# Substitutions in an antibody Fv against ribosomal protein uL13

The target is large ribosomal subunit protein uL13 from the TACK group of archaea: MTVIDAENSIAGRLASIVAKRLLEGERIIIVNAEKAVISGNRKSVINEFKSMLEIKTLRNPKRGPKRSRRPDKILKDIVWGMLPKHNYRGRSAFKRLKVYIGFPDEFKKFKVEKIAEADISRLKGKYVYLGDVAKEIGWRGL

The starting binder is an antibody Fv with a heavy chain (HC) and a light chain (LC): VH: QVQLVQSGAEVKKPGASVKVSCKAFGYTFIVYNIHWVRQAPGQGLEWVGWIDPNDGDTNYAQKFQGRVTMTRDTSISTAYMELSRLRSDDTAVYYCARFSLIYEKLDIWGQGTMVTVSS VL: DIQMTQSPSSVSASVGDRVTIACRASESIGTGLNWYQQRPGKAPQLLIYAASSLASGVPSRFSGSGSGTDFTLTINSLQPEDFATYYCQQYDDDSLTFGGGTKLEIK

Structure prediction before any mutation:
């Protein structure tokens, strides 16, 4: 079991590394999901998420926008988008992933890994925190 | 039925300018950046720059700074790339492509616009 | 500043063969690498993103692997429609860099 801190990590790059390690058989806990970042113009990033949410809501209204509006579910959905969806390997890998808002006390006893390849220090331009995106699309916050 | 449809082929003389259009269909235009990528005959892909249709912000490859201008008209869901002071080595197919900020990928490409620069 | 080097520049193979194309980044890019297929006279099409994720509608005979600096695209059981040029591409914050391309010729 591996605990990964998403704070100041680029969500798409973090998700690609996590997806690979899940396929290799790792069990992964991501903490601080609200503190992950997405590169780009704030409004444009928010609009892309809103566009995705609108399609998902219309197609399956029972799932509701509340689940998709939380930063932990958003980050989990990004990882899911990077896994093989049409076979057992991808579905099994996804079951090995858990994502949390904040840092639950039960995981503070584990070694926490930062993914250097996803670090915010590589960004020269605009970015937005996933928690801020989530609030703009309906998440109430912590 | 997401697609990008570009304007037709252009033939220009050296020193002129060309303006290529890229019209978006089937998605909300301002949501995704539009990248421009060119390909000279028999050559690989070369990035020219991007425009954010939401606010008109741009970023150009250093090679094209001062010669390229990217604009958009949100009312008709259309992006434009204008290249000035054309040279014969600007002869290429120019593509527009939609960029997802979330997944960092060019998922939809226009059909390309051939620009020929000859005397 | 990141340079992408593809090898080989061209390859000839037969229908049914397994083909592997390499892409090397000048510095670590994690898994932030995409692959595109360009058939003759056509626009490029996204094939693989995030090093290993297949784009929508892409056949399972295509696979991508690698992280850091070394990446591969593999085509299992080559088909006639796979005759194309393949490009790797990375995104470095605000800009894109493409590899030089690998032309796949089928006999």
């Amino acid at each position: 079991m591996t605990v990964i801190d998403a704070e100041n990590s680029i969500a798409g790059r973090l998700a690609s590394i996590v997806a690979k390690r899940l396929l290799e058989g790792e069990r992964i806990i991501i903490v601080n999901a609200e503190k992950a970042v997405i590169s780009g113009n704030r409004k444009s990033v928010i609009n892309e998420f809103k566009s995705m949410l609108e399609i998902k809501t219309l197609r399956n209204p029972k799932r509701g926008p509340k689940r998709s509006r939380r930063p932990d579910k958003i980050l989990k959905d990004i990882v899911w988008g990077m896994l093989p969806k049409h076979n057992y390997r991808g579905r099994s890998a996804f079951k090995r992933l858990k994502v949390y808002i904040g840092f639950p006390d039960e995981f503070k006893k584990f070694k926490v890994e930062k993914i250097a390849e996803a670090d915010i220090s590589r960004l020269k331009g605009k970015y937005v925190y996933l928690g801020d995106v989530a609030k703009e699309i309906g998440w109430r916050g912590l | 039925q997401v697609q990008l449809v570009q304007s037709g082929a252009e033939v220009k003389k050296p020193g002129a300018s060309v303006k290529v259009s890229c019209k978006a269909f089937g998605y909300t235009f301002i949501v995704y950046n539009i990248h421009w990528v060119r390909q000279a005959p028999g050559q690989g892909l070369e990035w020219v720059g991007w425009i954010d249709p939401n606010d008109g912000d741009t970023n150009y490859a250093q090679k094209f700074q001062g010669r390229v201008t990217m604009t958009r008209d949100t009312s008709i869901s259309t992006a434009y790339m204008e290249l000035s002071r054309l040279r014969s080595d600007d002869t290429a197919v120019y593509y527009c492509a939609r960029f997802s900020l979330i997944y960092e990928k060019l998922d939809i490409w226009g059909q390309g616009t051939m620009v020929t620069v000859s005397s | 500043d990141i340079q992408m080097t593809q090898s080989p520049s061209s390859v000839s193979a037969s229908v049914g063969d397994r083909v592997t194309i390499a892409c090397r980044a000048s510095e670590s890019i994690g898994t932030g690498l995409n692959w595109y297929q360009q058939r003759p006279g056509k626009a490029p099409q996204l094939l693989i993103y995030a090093a290993s994720s297949l784009a929508s509608g892409v056949p399972s005979r295509f696979s991508g692997s690698g992280s850091g600096t070394d990446f591969t695209l593999t085509i299992n059981s080559l088909q006639p429609e796979d005759f194309a040029t393949y490009y790797c591409q990375q995104y470095d914050d605000d800009s894109l860099t493409f590899g030089g391309g690998t032309k796949l010729e089928i006999k």

Numbering runs sequentially along each chain rather than by an antibody scheme. Binder residues carry HC or LC, and residues without a prefix belong to the target.

The site has a helical face running from Ser44 to Phe49, a nonpolar patch at Ile78 and Met82, and a basic flank around Arg13, Arg122 and Lys124. In the starting model, CDR-H3 spans much of it: HC Ser100 hydrogen-bonds to Glu48, HC Leu101 rests on Ser44 and Val45, HC Ile102 lies against Glu48, Phe49 and Ile78, and HC Glu104 pairs with Arg13. The LC reaches Arg13, Ser16, Met82 and the Lys124 loop. Every structure here, and every gain, loss or tie, is computed rather than measured. Each design is compared with the baseline, the best design up to that point.

## LC S53V

The LC S53V variant probably binds the target better, according to the prediction. In CDR-L2, LC Ser53 lies against Met82 and hydrogen-bonds to its backbone. Valine gives up that bond but contacts both Met82 and Ser16, which suggests that nonpolar surface is worth more than a hydroxyl beside this methionine. The substitution enters the baseline.

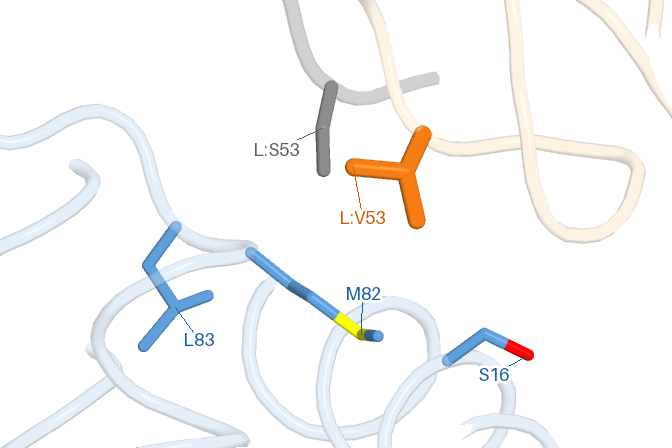
LC S53V, with the old side chain in gray, the new one in orange, and target Ser16, Met82 and Leu83 in blue. Here and below, any dashes link polar atoms that lie close in one sampled model; only those that persist from model to model count as bonds in the text.

## LC Y91W

In predicted binding, the LC Y91W variant is essentially unchanged. This CDR-L3 residue bonds to Arg13 through its backbone, which tryptophan does as readily as tyrosine. Elsewhere, HC Asp55 loses a hydrogen bond to Asn41 with no evident net cost. The baseline keeps tyrosine.

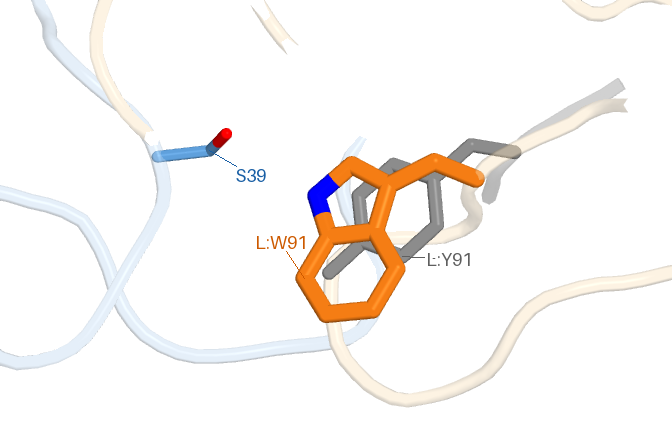
LC Y91W beside target Ser39.

## HC Y103K/LC T31S

HC Y103K/LC T31S is predicted to weaken binding severely. In the baseline, HC Tyr103 lies on Met82, while LC Thr31 hydrogen-bonds to Ser16 and touches Ile17. The variant cannot be placed reliably on the target, so there are no new contacts to read. A charge beside methionine is a plausible problem, but this design cannot separate the substitutions. Neither is kept.

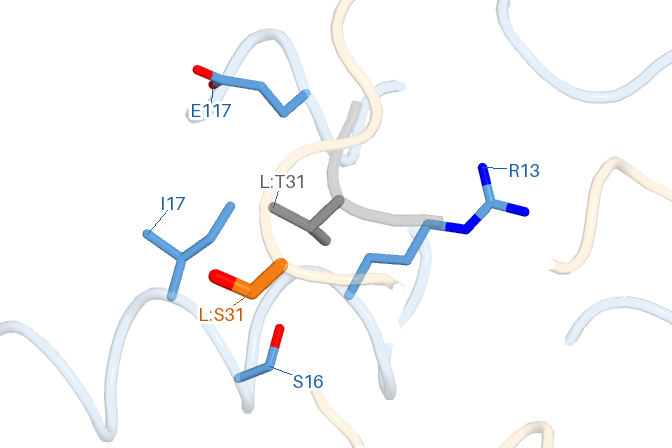
LC T31S among target Arg13, Ser16, Ile17 and Glu117.

## HC Y103L

With HC Y103L, the Fv is expected to rank far below the baseline as a binder. Replacing the CDR-H3 tyrosine on Met82 is enough by itself to leave the binding mode uncertain. Leucine is nonpolar, so hydrophobicity alone seems insufficient, and the broad aromatic face, a good partner for methionine sulfur, may be what counts. Tyrosine stays.

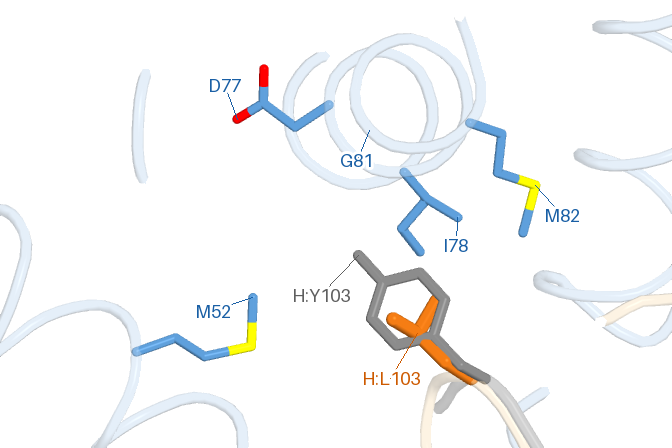
HC Y103L with target Met52, Asp77, Ile78, Gly81 and Met82.

## HC I102K

The HC I102K variant is predicted to bind the target far worse. Isoleucine fits against Glu48, Phe49 and Ile78, whereas lysine finds no lasting partner and the Fv docks differently. Burying a charge against phenylalanine and isoleucine probably costs more than the nearby Glu48 could repay. The design is dropped.

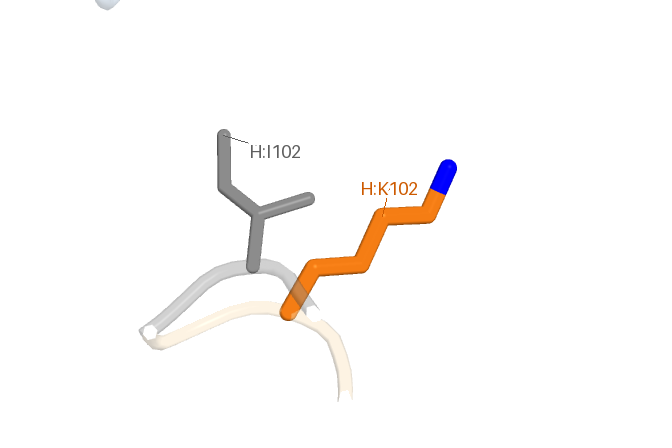
HC I102K, with the earlier binder superposed on the variant's pose and no target residue near enough to draw.

## LC A50T

As for binding, the LC A50T variant is computed to be about the same. The backbone of LC Ala50, in CDR-L2, hydrogen-bonds to Ser16 in the baseline. Threonine leans against Ser16 instead, and HC Leu101 loses its contact with Gly40. These changes appear to balance, and alanine remains.

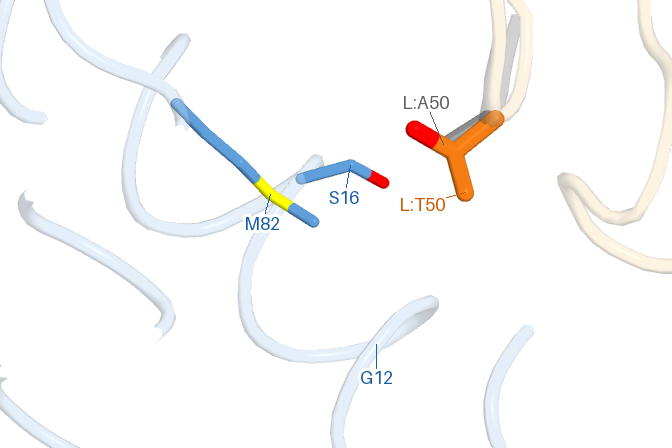
LC A50T near target Gly12, Ser16 and Met82.

## HC I30T/LC D94E

The modelled effect of HC I30T/LC D94E is to strengthen binding. HC Ile30 in CDR-H1 only grazes Asn47, and threonine has no consistent contact. In CDR-L3, LC Asp94 brushes Lys124, while glutamate brushes Gly125. The bond from HC Asp55 to Asn41 is lost. These contacts do not explain the gain, and neither substitution can be credited alone. Both are carried forward.

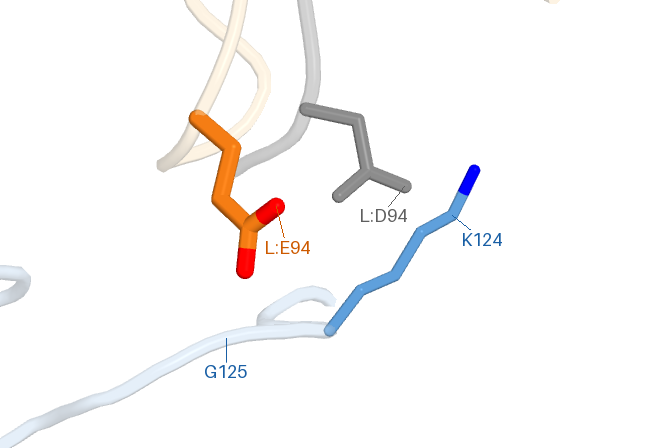
LC D94E beside target Lys124 and Gly125.

## LC T31L

With LC T31L, the Fv is predicted to rank alongside the baseline. This CDR-L1 threonine hydrogen-bonds to Ser16 and touches Ile17, and leucine lies against both without the bond. LC Asp93 also loses its bond to the Gly125 backbone. Nonpolar contact may make up for the missing hydroxyl, but it brings no advantage, so threonine stays.

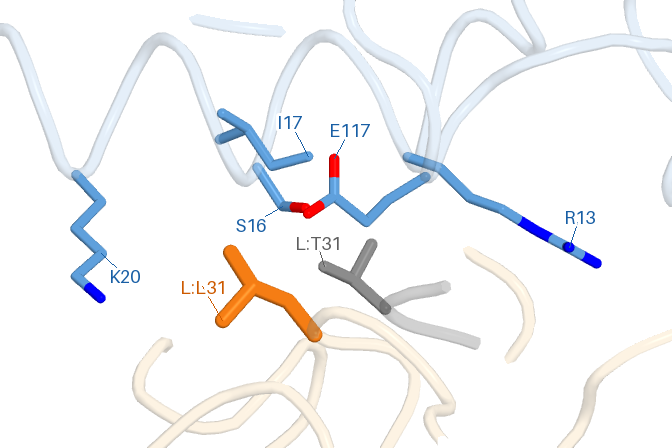
LC T31L with target Arg13, Ser16, Ile17, Lys20 and Glu117.

## LC S52T

The LC S52T variant is expected to bind about equally well. Serine skims Ser16 from CDR-L2, and threonine skims Lys20 as well, as suits a conservative change at the rim. Elsewhere, a backbone bond from LC Ala50 to Ser16 appears while that from LC Ser28 to Arg122 disappears. The baseline stands.

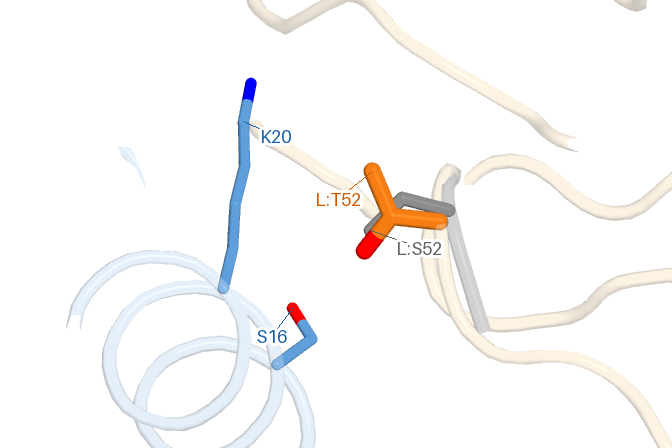
LC S52T near target Ser16 and Lys20.

## LC S28D/Y49M

In computed binding, the LC S28D/Y49M variant is effectively unchanged. LC Asp28 in CDR-L1 forms a salt bridge with Arg122 in place of serine's backbone bond. In the framework, LC Tyr49 rests on Met82, whereas methionine hardly reaches Gly81 and Met82. LC Tyr91 gains packing against Arg13, but LC Thr31 leaves Ile17 and LC Asp93 releases Lys124. Gains and losses may cancel, or each substitution may simply be neutral. Neither is retained.

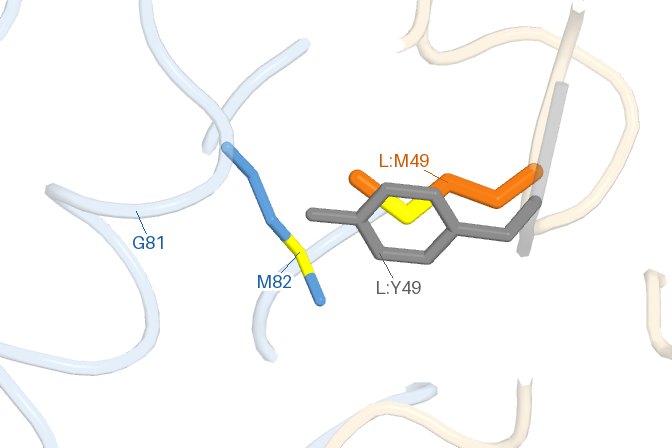
LC Y49M beside target Gly81 and Met82.

## LC Y91H

LC Y91H leaves predicted binding about where it is. The backbone bond to Arg13 survives, as it does with tryptophan. With tyrosine, tryptophan and histidine performing alike, ring size seems to matter little here, although no nonaromatic residue is tested. Tyrosine remains in the baseline.

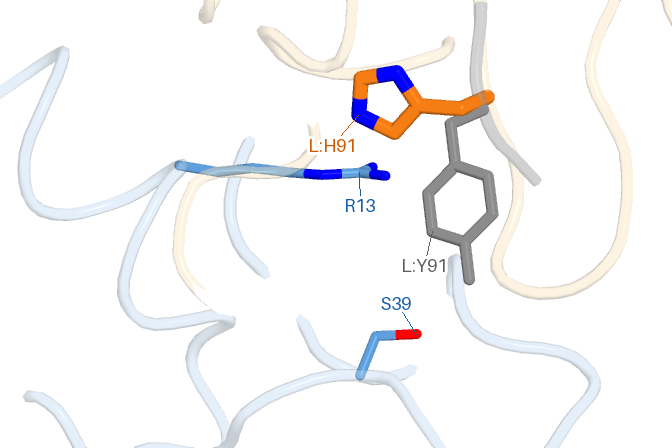
LC Y91H with target Arg13 and Ser39.

## LC G32S

With LC G32S, the Fv is predicted to rank above the baseline as a binder. Like glycine, serine at this CDR-L1 position makes only glancing contact with Arg13, and the differences lie elsewhere. The backbones of LC Asp92 and HC Ile102 gain bonds to Arg13 and Glu48, respectively, and HC Asp55 regains Asn41. Meanwhile LC Thr31 loses Ile17 and LC Asp93 loses Lys124. Serine may act indirectly, restricting a flexible loop and adjusting how the Fv sits. It joins the baseline.

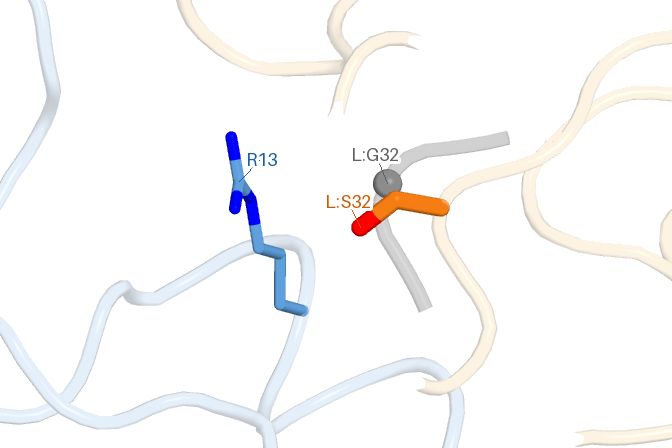
LC G32S next to target Arg13.

## HC N54M/I102R

The HC N54M/I102R variant is computed to bind far worse. In the baseline, HC Asn54 in CDR-H2 hydrogen-bonds to Ser44, and HC Ile102 sits against Glu48, Phe49 and Ile78, with its backbone bonded to Glu48. The variant yields no trustworthy complex. The earlier lysine result casts suspicion on the arginine, though the methionine may contribute. Both are discarded.

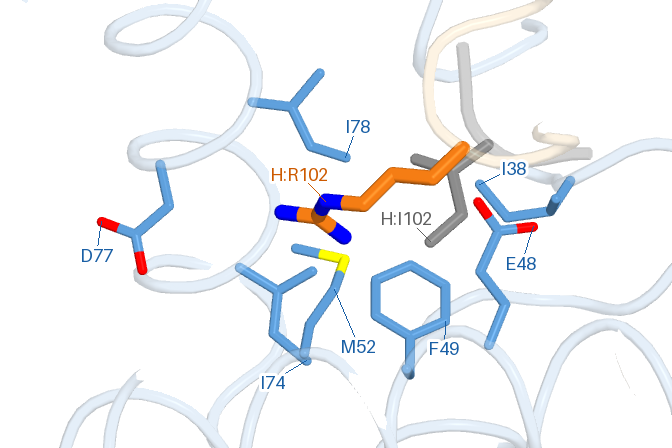
HC I102R, with the variant superposed on the earlier design's pose, among target residues including Glu48, Phe49, Met52 and Ile78.

## HC S100Y

In modelled binding, the HC S100Y variant is impaired. Serine hydrogen-bonds to Glu48, while tyrosine merely lies against it. A carboxylate is probably better served by a small, closely placed donor than by a bulky ring. Serine is kept.

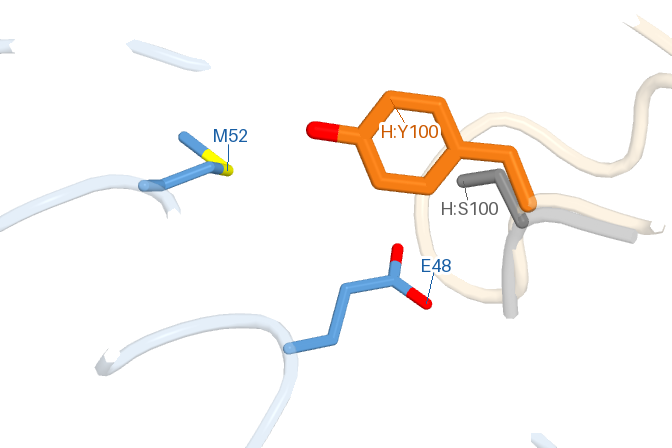
HC S100Y with target Glu48 and Met52.

## LC S32Y

The expected effect of LC S32Y is to weaken binding. Where serine only grazes Arg13, tyrosine presses against Arg13 and Glu117 and bonds to the backbones of Glu117 and Ala118. However, the HC Ile102 backbone loses its bond to Glu48, and LC Thr31 loses its bond to Ser16. The ring may win local contacts at the expense of the overall fit. The baseline retains serine.

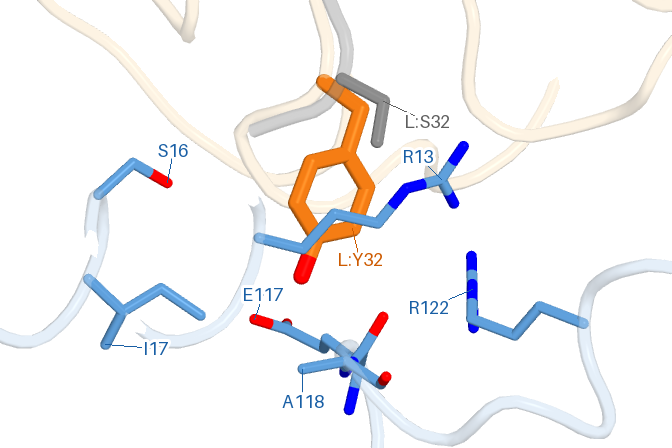
LC S32Y among target Arg13, Ser16, Ile17, Glu117, Ala118 and Arg122.

## HC S100K/Y103N

With HC S100K/Y103N, the Fv is predicted to rank below the baseline. Despite its complementary charge, lysine scarcely reaches Glu48, and serine's hydrogen bond is gone. Asparagine only skims Ile78 and Met82, where tyrosine rests on the methionine. Both losses agree with earlier designs at these positions, but their shares cannot be separated, and the contacts do not explain why the pair fares less badly than HC Y103L. Neither is adopted.

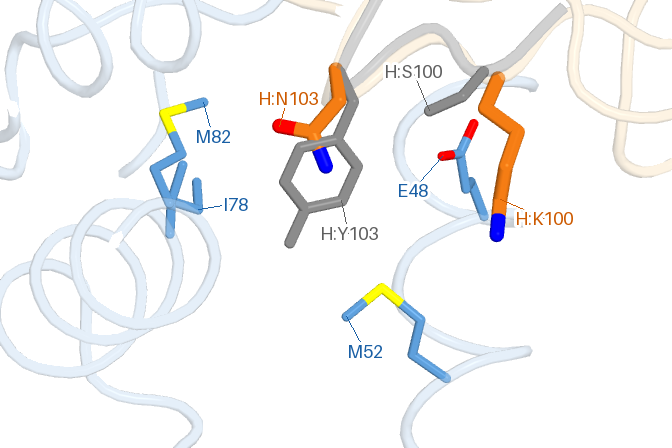
HC S100K/Y103N with target Glu48, Met52, Ile78 and Met82.

## HC I30T and LC G32S/S53V/D94E together

The best design overall combines HC I30T with LC G32S/S53V/D94E. It is predicted to bind far better than the start, and its interface is modelled with confidence.

Its sequence is: VH: QVQLVQSGAEVKKPGASVKVSCKAFGYTFTVYNIHWVRQAPGQGLEWVGWIDPNDGDTNYAQKFQGRVTMTRDTSISTAYMELSRLRSDDTAVYYCARFSLIYEKLDIWGQGTMVTVSS VL: DIQMTQSPSSVSASVGDRVTIACRASESIGTSLNWYQQRPGKAPQLLIYAASVLASGVPSRFSGSGSGTDFTLTINSLQPEDFATYYCQQYDDESLTFGGGTKLEIK

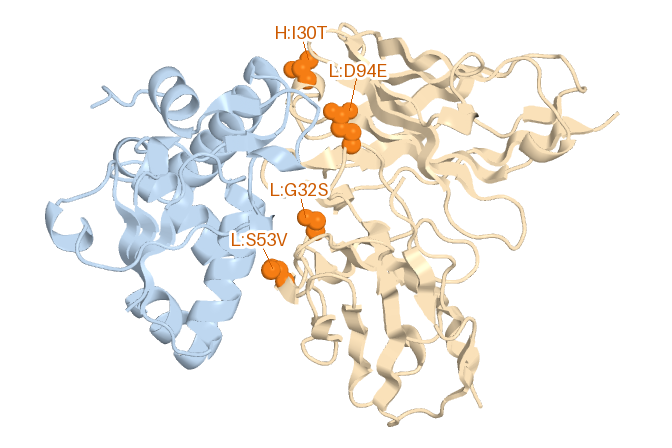
The whole final complex, with the target in pale blue, the binder in pale orange, and side chains that differ from the start as orange spheres.

## What uL13 wants from a binder

The predictions favor an interface centered on CDR-H3: a small hydrogen-bond donor at HC 100 for Glu48, a nonpolar side chain such as isoleucine at HC 102 for Phe49 and Ile78, and tyrosine at HC 103 for Met82. HC Leu101 on Val45, HC Glu104 on Arg13, the polar CDR-H2 residues on Asn41 and Ser44, and LC Asp92 on Arg13 and Arg122 also support the final model, though none is tested on its own.

Around this core, the predictions prefer valine at LC 53 against Met82, serine over glycine or tyrosine at LC 32, and HC Thr30 with LC Glu94 as a pair. They tolerate other rings at LC 91, leucine at LC 31 and threonine at LC 50 or 52, without benefit. They argue against positive charge at HC 102, removal of the ring at HC 103, and bulk at HC 100 or LC 32, even when the larger side chain makes new contacts.